# Editing a nanobody against a DUF1737 domain-containing protein

The target was the DUF1737 domain-containing protein from Paracoccus onubensis.

Target sequence: MSRIYRLLTEDDTSAFCHKVSAALARGWQLHGSPSISFDAGRGVMRCAQAVTKEIEAEYHPEMKLGQQ

Starting nanobody, numbered sequentially along the chain: DVQLVESGGGLVQAGGSLRVSCAASGRTSSLYAMGWFRQAPGKEREFVAAIRLSSGRTYYADSVKGRFTISRDSAKNTVYLQMNSLKPEDTAVYYCAAAQDGIDTDVYDEDDYDYWGQGTQVTVSS

In silico complex, binder last:
């Protein structure tokens, strides 16, 4: 069994909430509080939420996290 | 299993306009987003614009906001980048990219895109 991690990121809109909700529906679990910051290079507020998931297989760095 | 073909690049004078296109083929029905990146000689590739395919939500680099517009024609699986008020610093190879899965994709992060086109040259003369 392995525990894998993803930092979900999106603009500070309902799209962020939908991205997190989709991850929860696929078996990911919230880790810690969300964060918000200004991205000066893009001129927008950005949200982040860490999520983890336990998988039966060994973590494989060559595969995308959402496909493990 | 997704192929991307860019077209519409060329030479244009500063202040002019140009539209580049990206036609997607193959297994396109499950794509999360499509976007444009650009690379000038001697520079790192940088994000330009992206569109979420399900919602039509658009994203832009600050340097192109108000000048560039990304749009899609879902019937033709084609994404367009309308570039107005072009400047010499917009000179670059423009790459189309597509991403399969939303949880694996921050639209600003080139490493999260799964499919890439060959690029089309845009040259803005002063």
């Amino acid at each position: 069994m392995s525990r894998i991690y993803r930092l979900l990121t999106e603009d500070d809109t309902s799209a962020f909430c939908h991205k997190v909700s989709a991850a929860l529906a696929r078996g990911w679990q919230l880790h810690g509080s969300p964060s918000i910051s200004f991205d000066a290079g893009r001129g927008v507020m950005r949200c982040a939420q860490a999520v983890t998931k336990e998988i039966e297989a060994e973590y494989h760095p060559e595969m995308k996290l959402g496909q493990q | 299993d997704v192929q991307l073909v860019e077209s519409g690049g060329g030479l244009v004078q500063a202040g002019g306009s140009l539209r580049v296109s990206c036609a997607a083929s193959g297994r396109t029905s499950s794509l999360y987003a499509m976007g444009w990146f650009r690379q000038a000689p001697g520079k790192e590739r940088e994000f330009v614009a992206a569109i979420r395919l399900s919602s039509g939500r658009t994203y832009y680099a600050d340097s192109v906001k108000g000048r560039f517009t990304i749009s899609r024609d879902s019937a033709k699986n084609t994404v367009y980048l309308q570039m107005n008020s072009l400047k010499p610093e917009d000179t670059a190879v423009y790459y189309c990219a597509a991403a399969q899965d939303g949880i694996d994709t921050d639209v600003y992060d080139e490493d999260d895109y799964d499919y890439w086109g060959q690029g089309t040259q845009v040259t803005v003369s002063s």

All structures and binding outcomes here were computed rather than measured.

## Trial 1: D101S and Y108E

With D101S and Y108E in CDR3, the design ranked far worse than the reference, initially the starting nanobody. D101 had formed a salt bridge with target R26, while Y108 had hydrogen-bonded to target D11 and rested against target R42 and R46. Serine removed a charge, and glutamate may have repelled target D11, but no reliable pose emerged to check this.

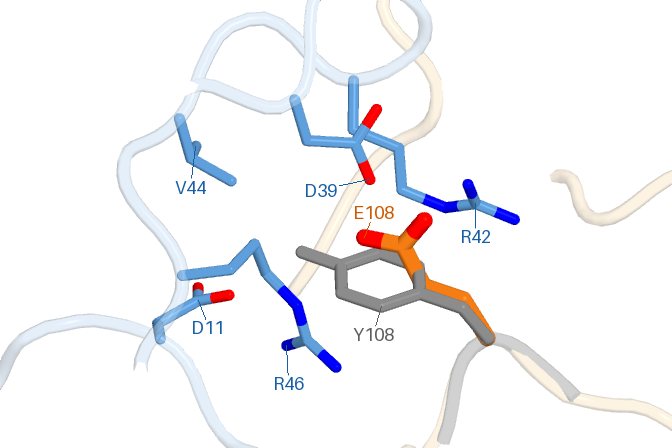
Y108E overlaid on the reference pose near target D11, R42 and R46, with the old side chain gray, the new one orange and target residues blue. These views use one predicted model apiece and draw its polar contacts as dashes; the text goes by what most predictions agree on, which may be fewer bonds.

## Trial 2: G102N and D104S

The CDR3 edits G102N and D104S left predicted binding essentially unchanged. Asparagine packed against target K19, which glycine had only grazed. Serine preserved the aspartate's contact with target K64 and hydrogen bond to the target G66 backbone, and its own backbone bonded to target R6. These extra contacts brought no advantage, so the reference stayed.

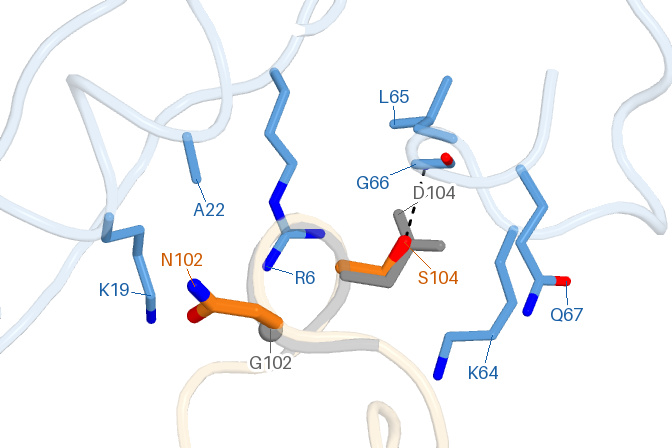
D104S and G102N beside target R6, K19, K64 and G66.

## Trial 3: Y32V and D104Q

Pairing Y32V in CDR1 with D104Q produced a large predicted loss. Y32 had only skimmed target E10 and K19, though its ring may have supported the binder's loops. Glutamine was perhaps too long for the space beside target K64 and G66. The complex could not be modelled confidently.

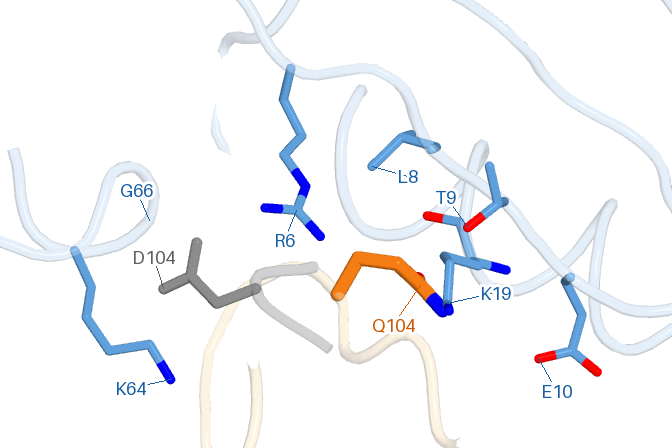
D104Q overlaid on the reference pose near target R6, K64 and G66.

## Trial 4: Y32F and D112N

The variant carrying Y32F and, in CDR3, D112N was predicted to bind far more weakly. Its pose was uncertain. Y32F removed only a hydroxyl at the interface's edge, while D112N neutralized the salt bridge partner of target R6. The lost charge seemed the likelier cause, though neither edit was tested alone.

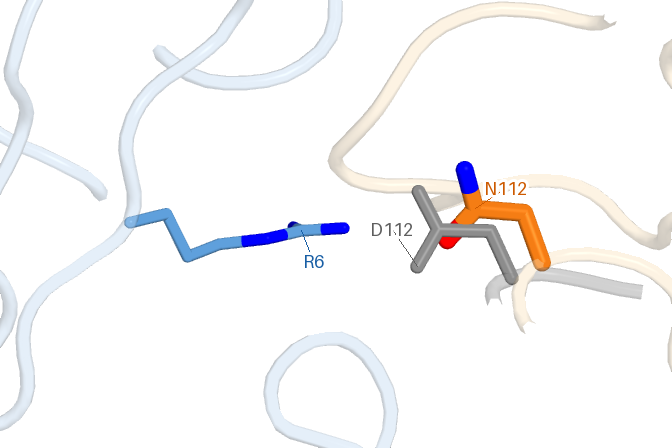
D112N beside target R6.

## Trial 5: T105S and Y108E

T105S in CDR3, together with Y108E, ranked much worse. T105 had bonded to target K19 through its backbone, which serine could also do, although losing the methyl group might loosen the loop. Glutamate again brought negative charge toward target D11. With no trustworthy pose, both explanations remained tentative.

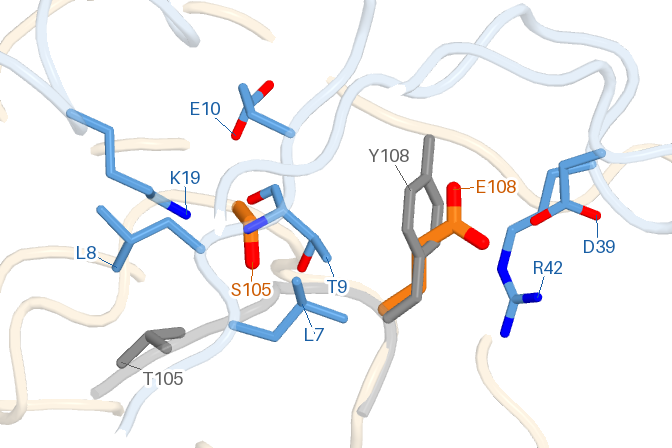
Y108E and T105S overlaid on the reference pose near target E10, K19 and R42.

## Trial 6: Y59N and D104T

The modelled interaction became far weaker with Y59N in CDR2 and D104T. Y59 had lain against target E10 and D11 and hydrogen-bonded to the former, a reach that asparagine probably lacked. Threonine introduced a branched side chain beside target G66. No dependable placement was found.

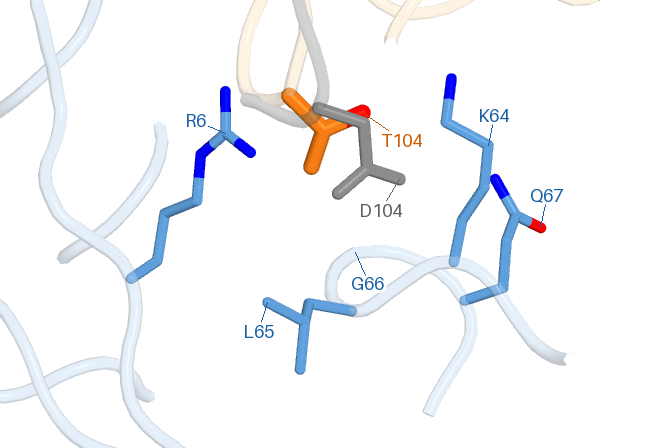
D104T near target R6, K64 and G66.

## Trial 7: R57W and I103S

R57W in CDR2 and I103S in CDR3 were predicted to bind much worse. Tryptophan lay against target T13 and A15, but gave up arginine's salt bridges to target E10 and D11. Serine added a hydrogen bond to target R6 while losing isoleucine's packing against target A23, R26, W28 and G66.

The salt bridges from binder D101 and D112 also disappeared. This suggested that filling the largely nonpolar pocket had helped seat the whole loop.

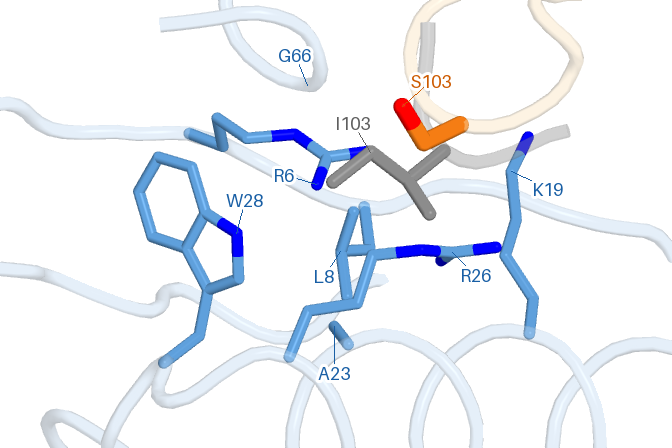
I103S among target R6, A23, R26, W28 and G66.

## Trial 8: D106E and D114Y

A large predicted loss followed the CDR3 edits D106E and D114Y. D106 had hydrogen-bonded to target T9 and paired with target R46, and glutamate's extra carbon may have misplaced the charge. Tyrosine could not replace the salt bridge from D114 to target K64. The new arrangement remained unresolved.

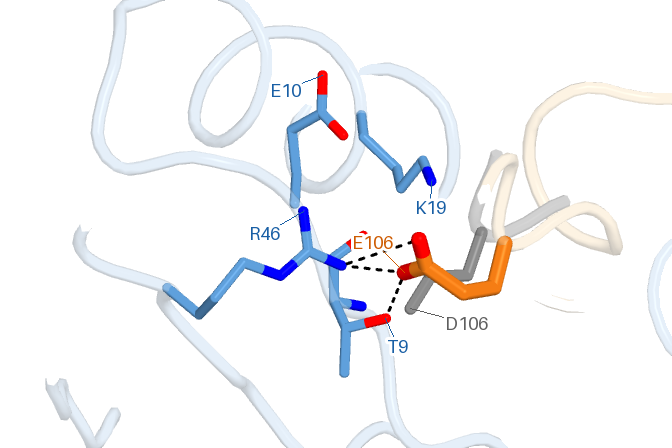
D106E beside target T9 and R46.

## Trial 9: I103F and Y108E

Combining I103F with Y108E ranked far below the reference. Phenylalanine remained hydrophobic but may have been too bulky between target A23 and W28. However, no convincing pose emerged, and Y108E had already accompanied two large losses, so the pocket's size limit was not established.

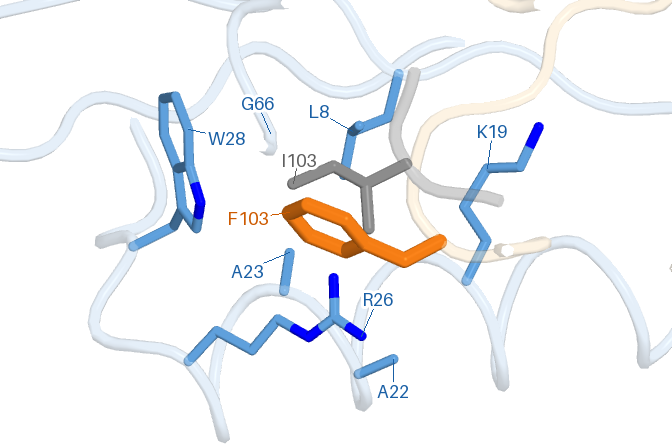
I103F near target A23, R26 and W28.

## Trial 10: R57S and D112W

With R57S and D112W, predicted binding weakened sharply. Serine gave up the ionic contacts with target E10 and D11, and tryptophan put a large neutral ring where aspartate had paired with target R6. Although the pose was unreliable, both substitutions at 112 had now accompanied losses, consistent with a need for its charge.

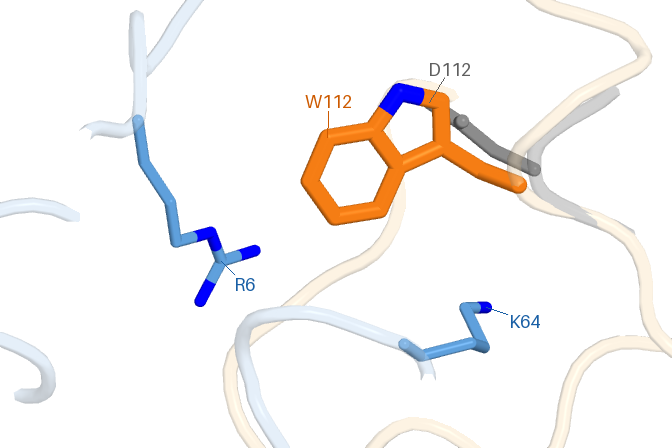
D112W near target R6 and K64.

## Trial 11: D104Y and T105Q

The neighboring edits D104Y and T105Q ranked much worse. Both enlarged residues whose hydrogen bonds had involved backbone atoms, with target G66 and K19 respectively. Such close approaches may have left little spare room, but the prediction settled on no clear binding mode.

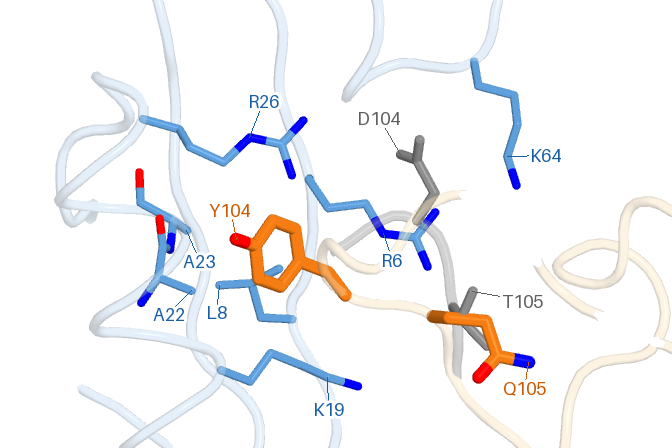
D104Y and T105Q overlaid on the reference pose near target R6, K19 and K64.

## Trial 12: T105S and D114H

T105S with D114H made the modelled interaction far weaker. Histidine could not supply a negative charge to target K64, and serine again trimmed the residue whose backbone had bonded to target K19. Either could have mattered, and the uncertain structure did not distinguish them.

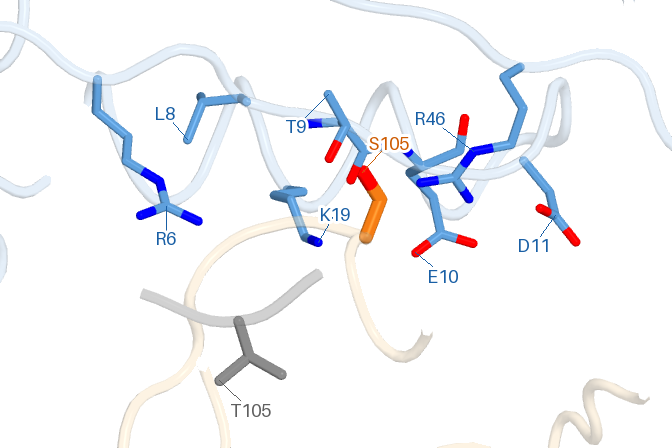
T105S overlaid on the reference pose near target T9, K19 and R46.

## Trial 13: R57Q and G102K

R57Q and G102K gave a large predicted gain and became the reference. Glutamine surrendered both of arginine's salt bridges and only brushed target E10, T13 and A15. Lysine made glancing contact with target K19, A22 and R26. Binder I103 gained packing on target A22, but lost its contact with target W28 and its backbone bond to target R6.

These contacts did not explain the gain. Replacing glycine may have stiffened CDR3, although G102N had brought no benefit in its own pairing. The salt bridges at 57 were evidently dispensable in this combination.

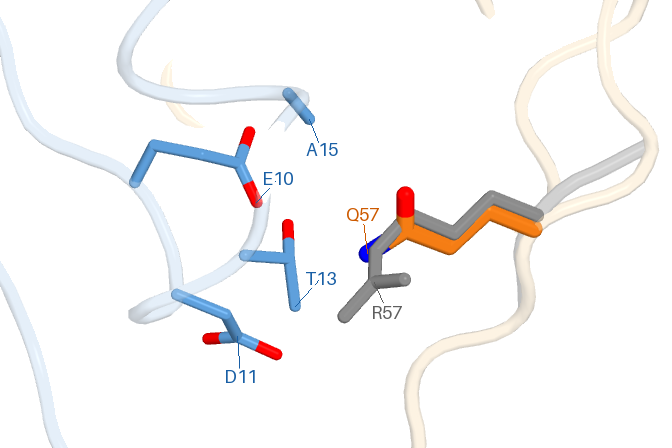
R57Q near target E10, D11, T13 and A15.

## Trial 14: Q57R and Y108L

Q57R with Y108L was predicted to bind far worse than the new reference. Arginine restored a positive charge near target E10 and D11, while leucine removed the hydroxyl that had bonded to target D11. No credible pose showed whether the salt bridges returned, and neither edit could be singled out.

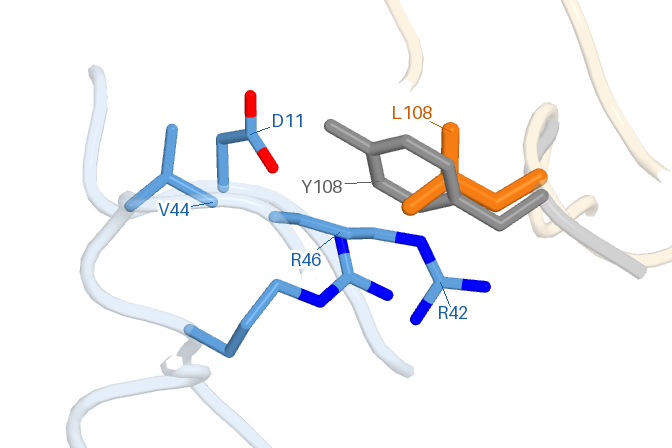
Y108L overlaid on the reference pose near target D11, R42 and R46.

## Trial 15: D106R and Y108A

The pair D106R and Y108A ranked far worse. Arginine reversed the charge facing target R46, probably turning attraction into repulsion, and alanine left little to pack against target R42 and R46. The binder could not be positioned reliably.

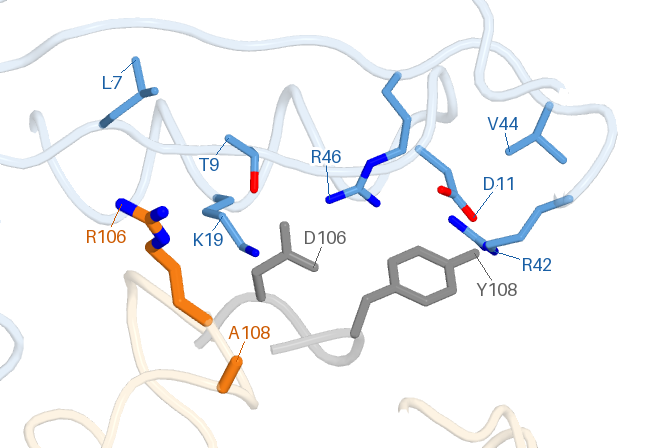
D106R and Y108A near target T9, R42 and R46.

## Trial 16: Y32F and D106W

Y32F and D106W led to a large predicted loss. The first again removed a peripheral hydroxyl, and the second replaced the compact acid beside target T9 and R46 with a bulky ring. The geometry was doubtful, but losses with glutamate, arginine and tryptophan suggested that both length and charge mattered at 106.

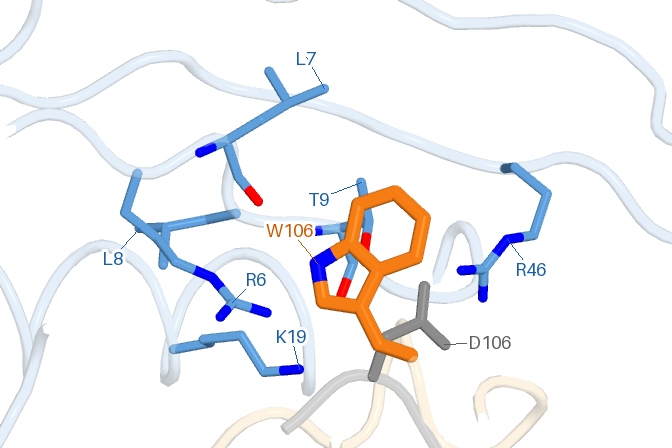
D106W overlaid on the reference pose near target T9 and R46.

## Trial 17: K102V and Y108L

With K102V and Y108L, the design was predicted to bind more tightly and became the reference. Valine packed against target K19 and removed a positive charge from an already basic patch. Leucine lost the hydrogen bond to target D11 but kept the packing on target R42 and R46, plausibly against their aliphatic stems.

Binder I103 recovered its contacts with target R6 and W28, and the backbone of framework Y60 bonded to target R42. Since Y108L had also appeared in the loss of trial 14, its value probably depended on the residues at 57 and 102.

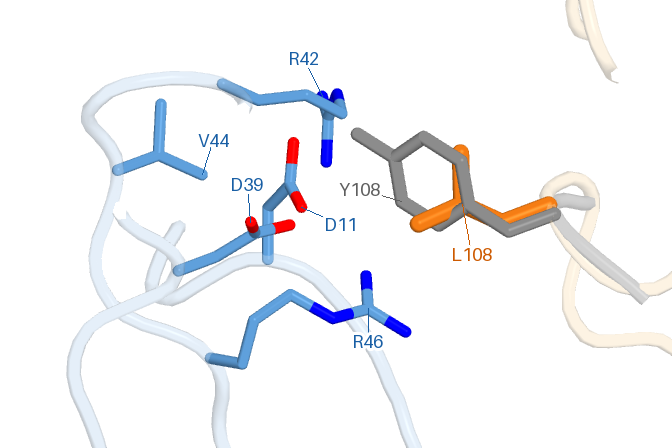
Y108L beside target D11, R42 and R46.

## What this target wants from a binder

The best design carried R57Q, G102V and Y108L relative to the start. It ranked far better than that nanobody and had a confidently predicted interface.

Final sequence: DVQLVESGGGLVQAGGSLRVSCAASGRTSSLYAMGWFRQAPGKEREFVAAIRLSSGQTYYADSVKGRFTISRDSAKNTVYLQMNSLKPEDTAVYYCAAAQDVIDTDVLDEDDYDYWGQGTQVTVSS

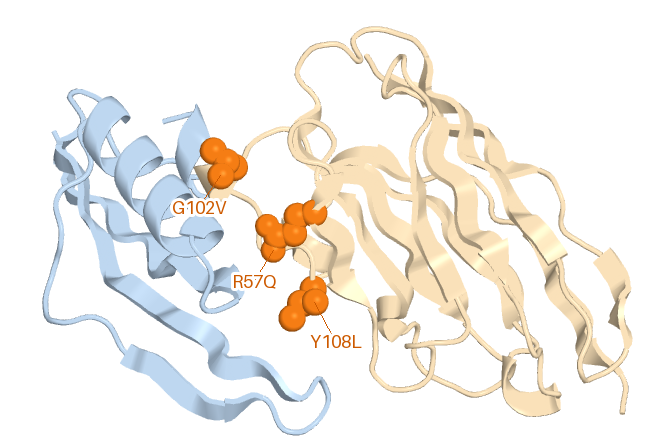
The final complex, with the target pale blue, the binder pale orange and the side chains differing from the start as orange spheres.

The predictions favored an acidic CDR3 facing the target's basic residues: binder D101 paired with target R26, D106 with target R46, D112 with target R6 and D114 with target K64. They also favored medium-sized aliphatic side chains, with binder I103 in the pocket by target A23 and W28, V102 against target K19, and L108 against target R42 and R46.

Compact polar residues suited the close backbone contacts, with aspartate or serine at binder 104 and threonine at 105. In CDR2, the favored combination was Y59 against target E10 and D11 with a neutral glutamine at 57. Framework Y60, D62 and K65 met the target loop containing G41 and R42.

The predictions argued against replacing the four salt-bridging aspartates, putting serine at 103, enlarging 104 or 105, and placing glutamate at 108. Because every trial combined two edits, these preferences remained inferences about the individual positions.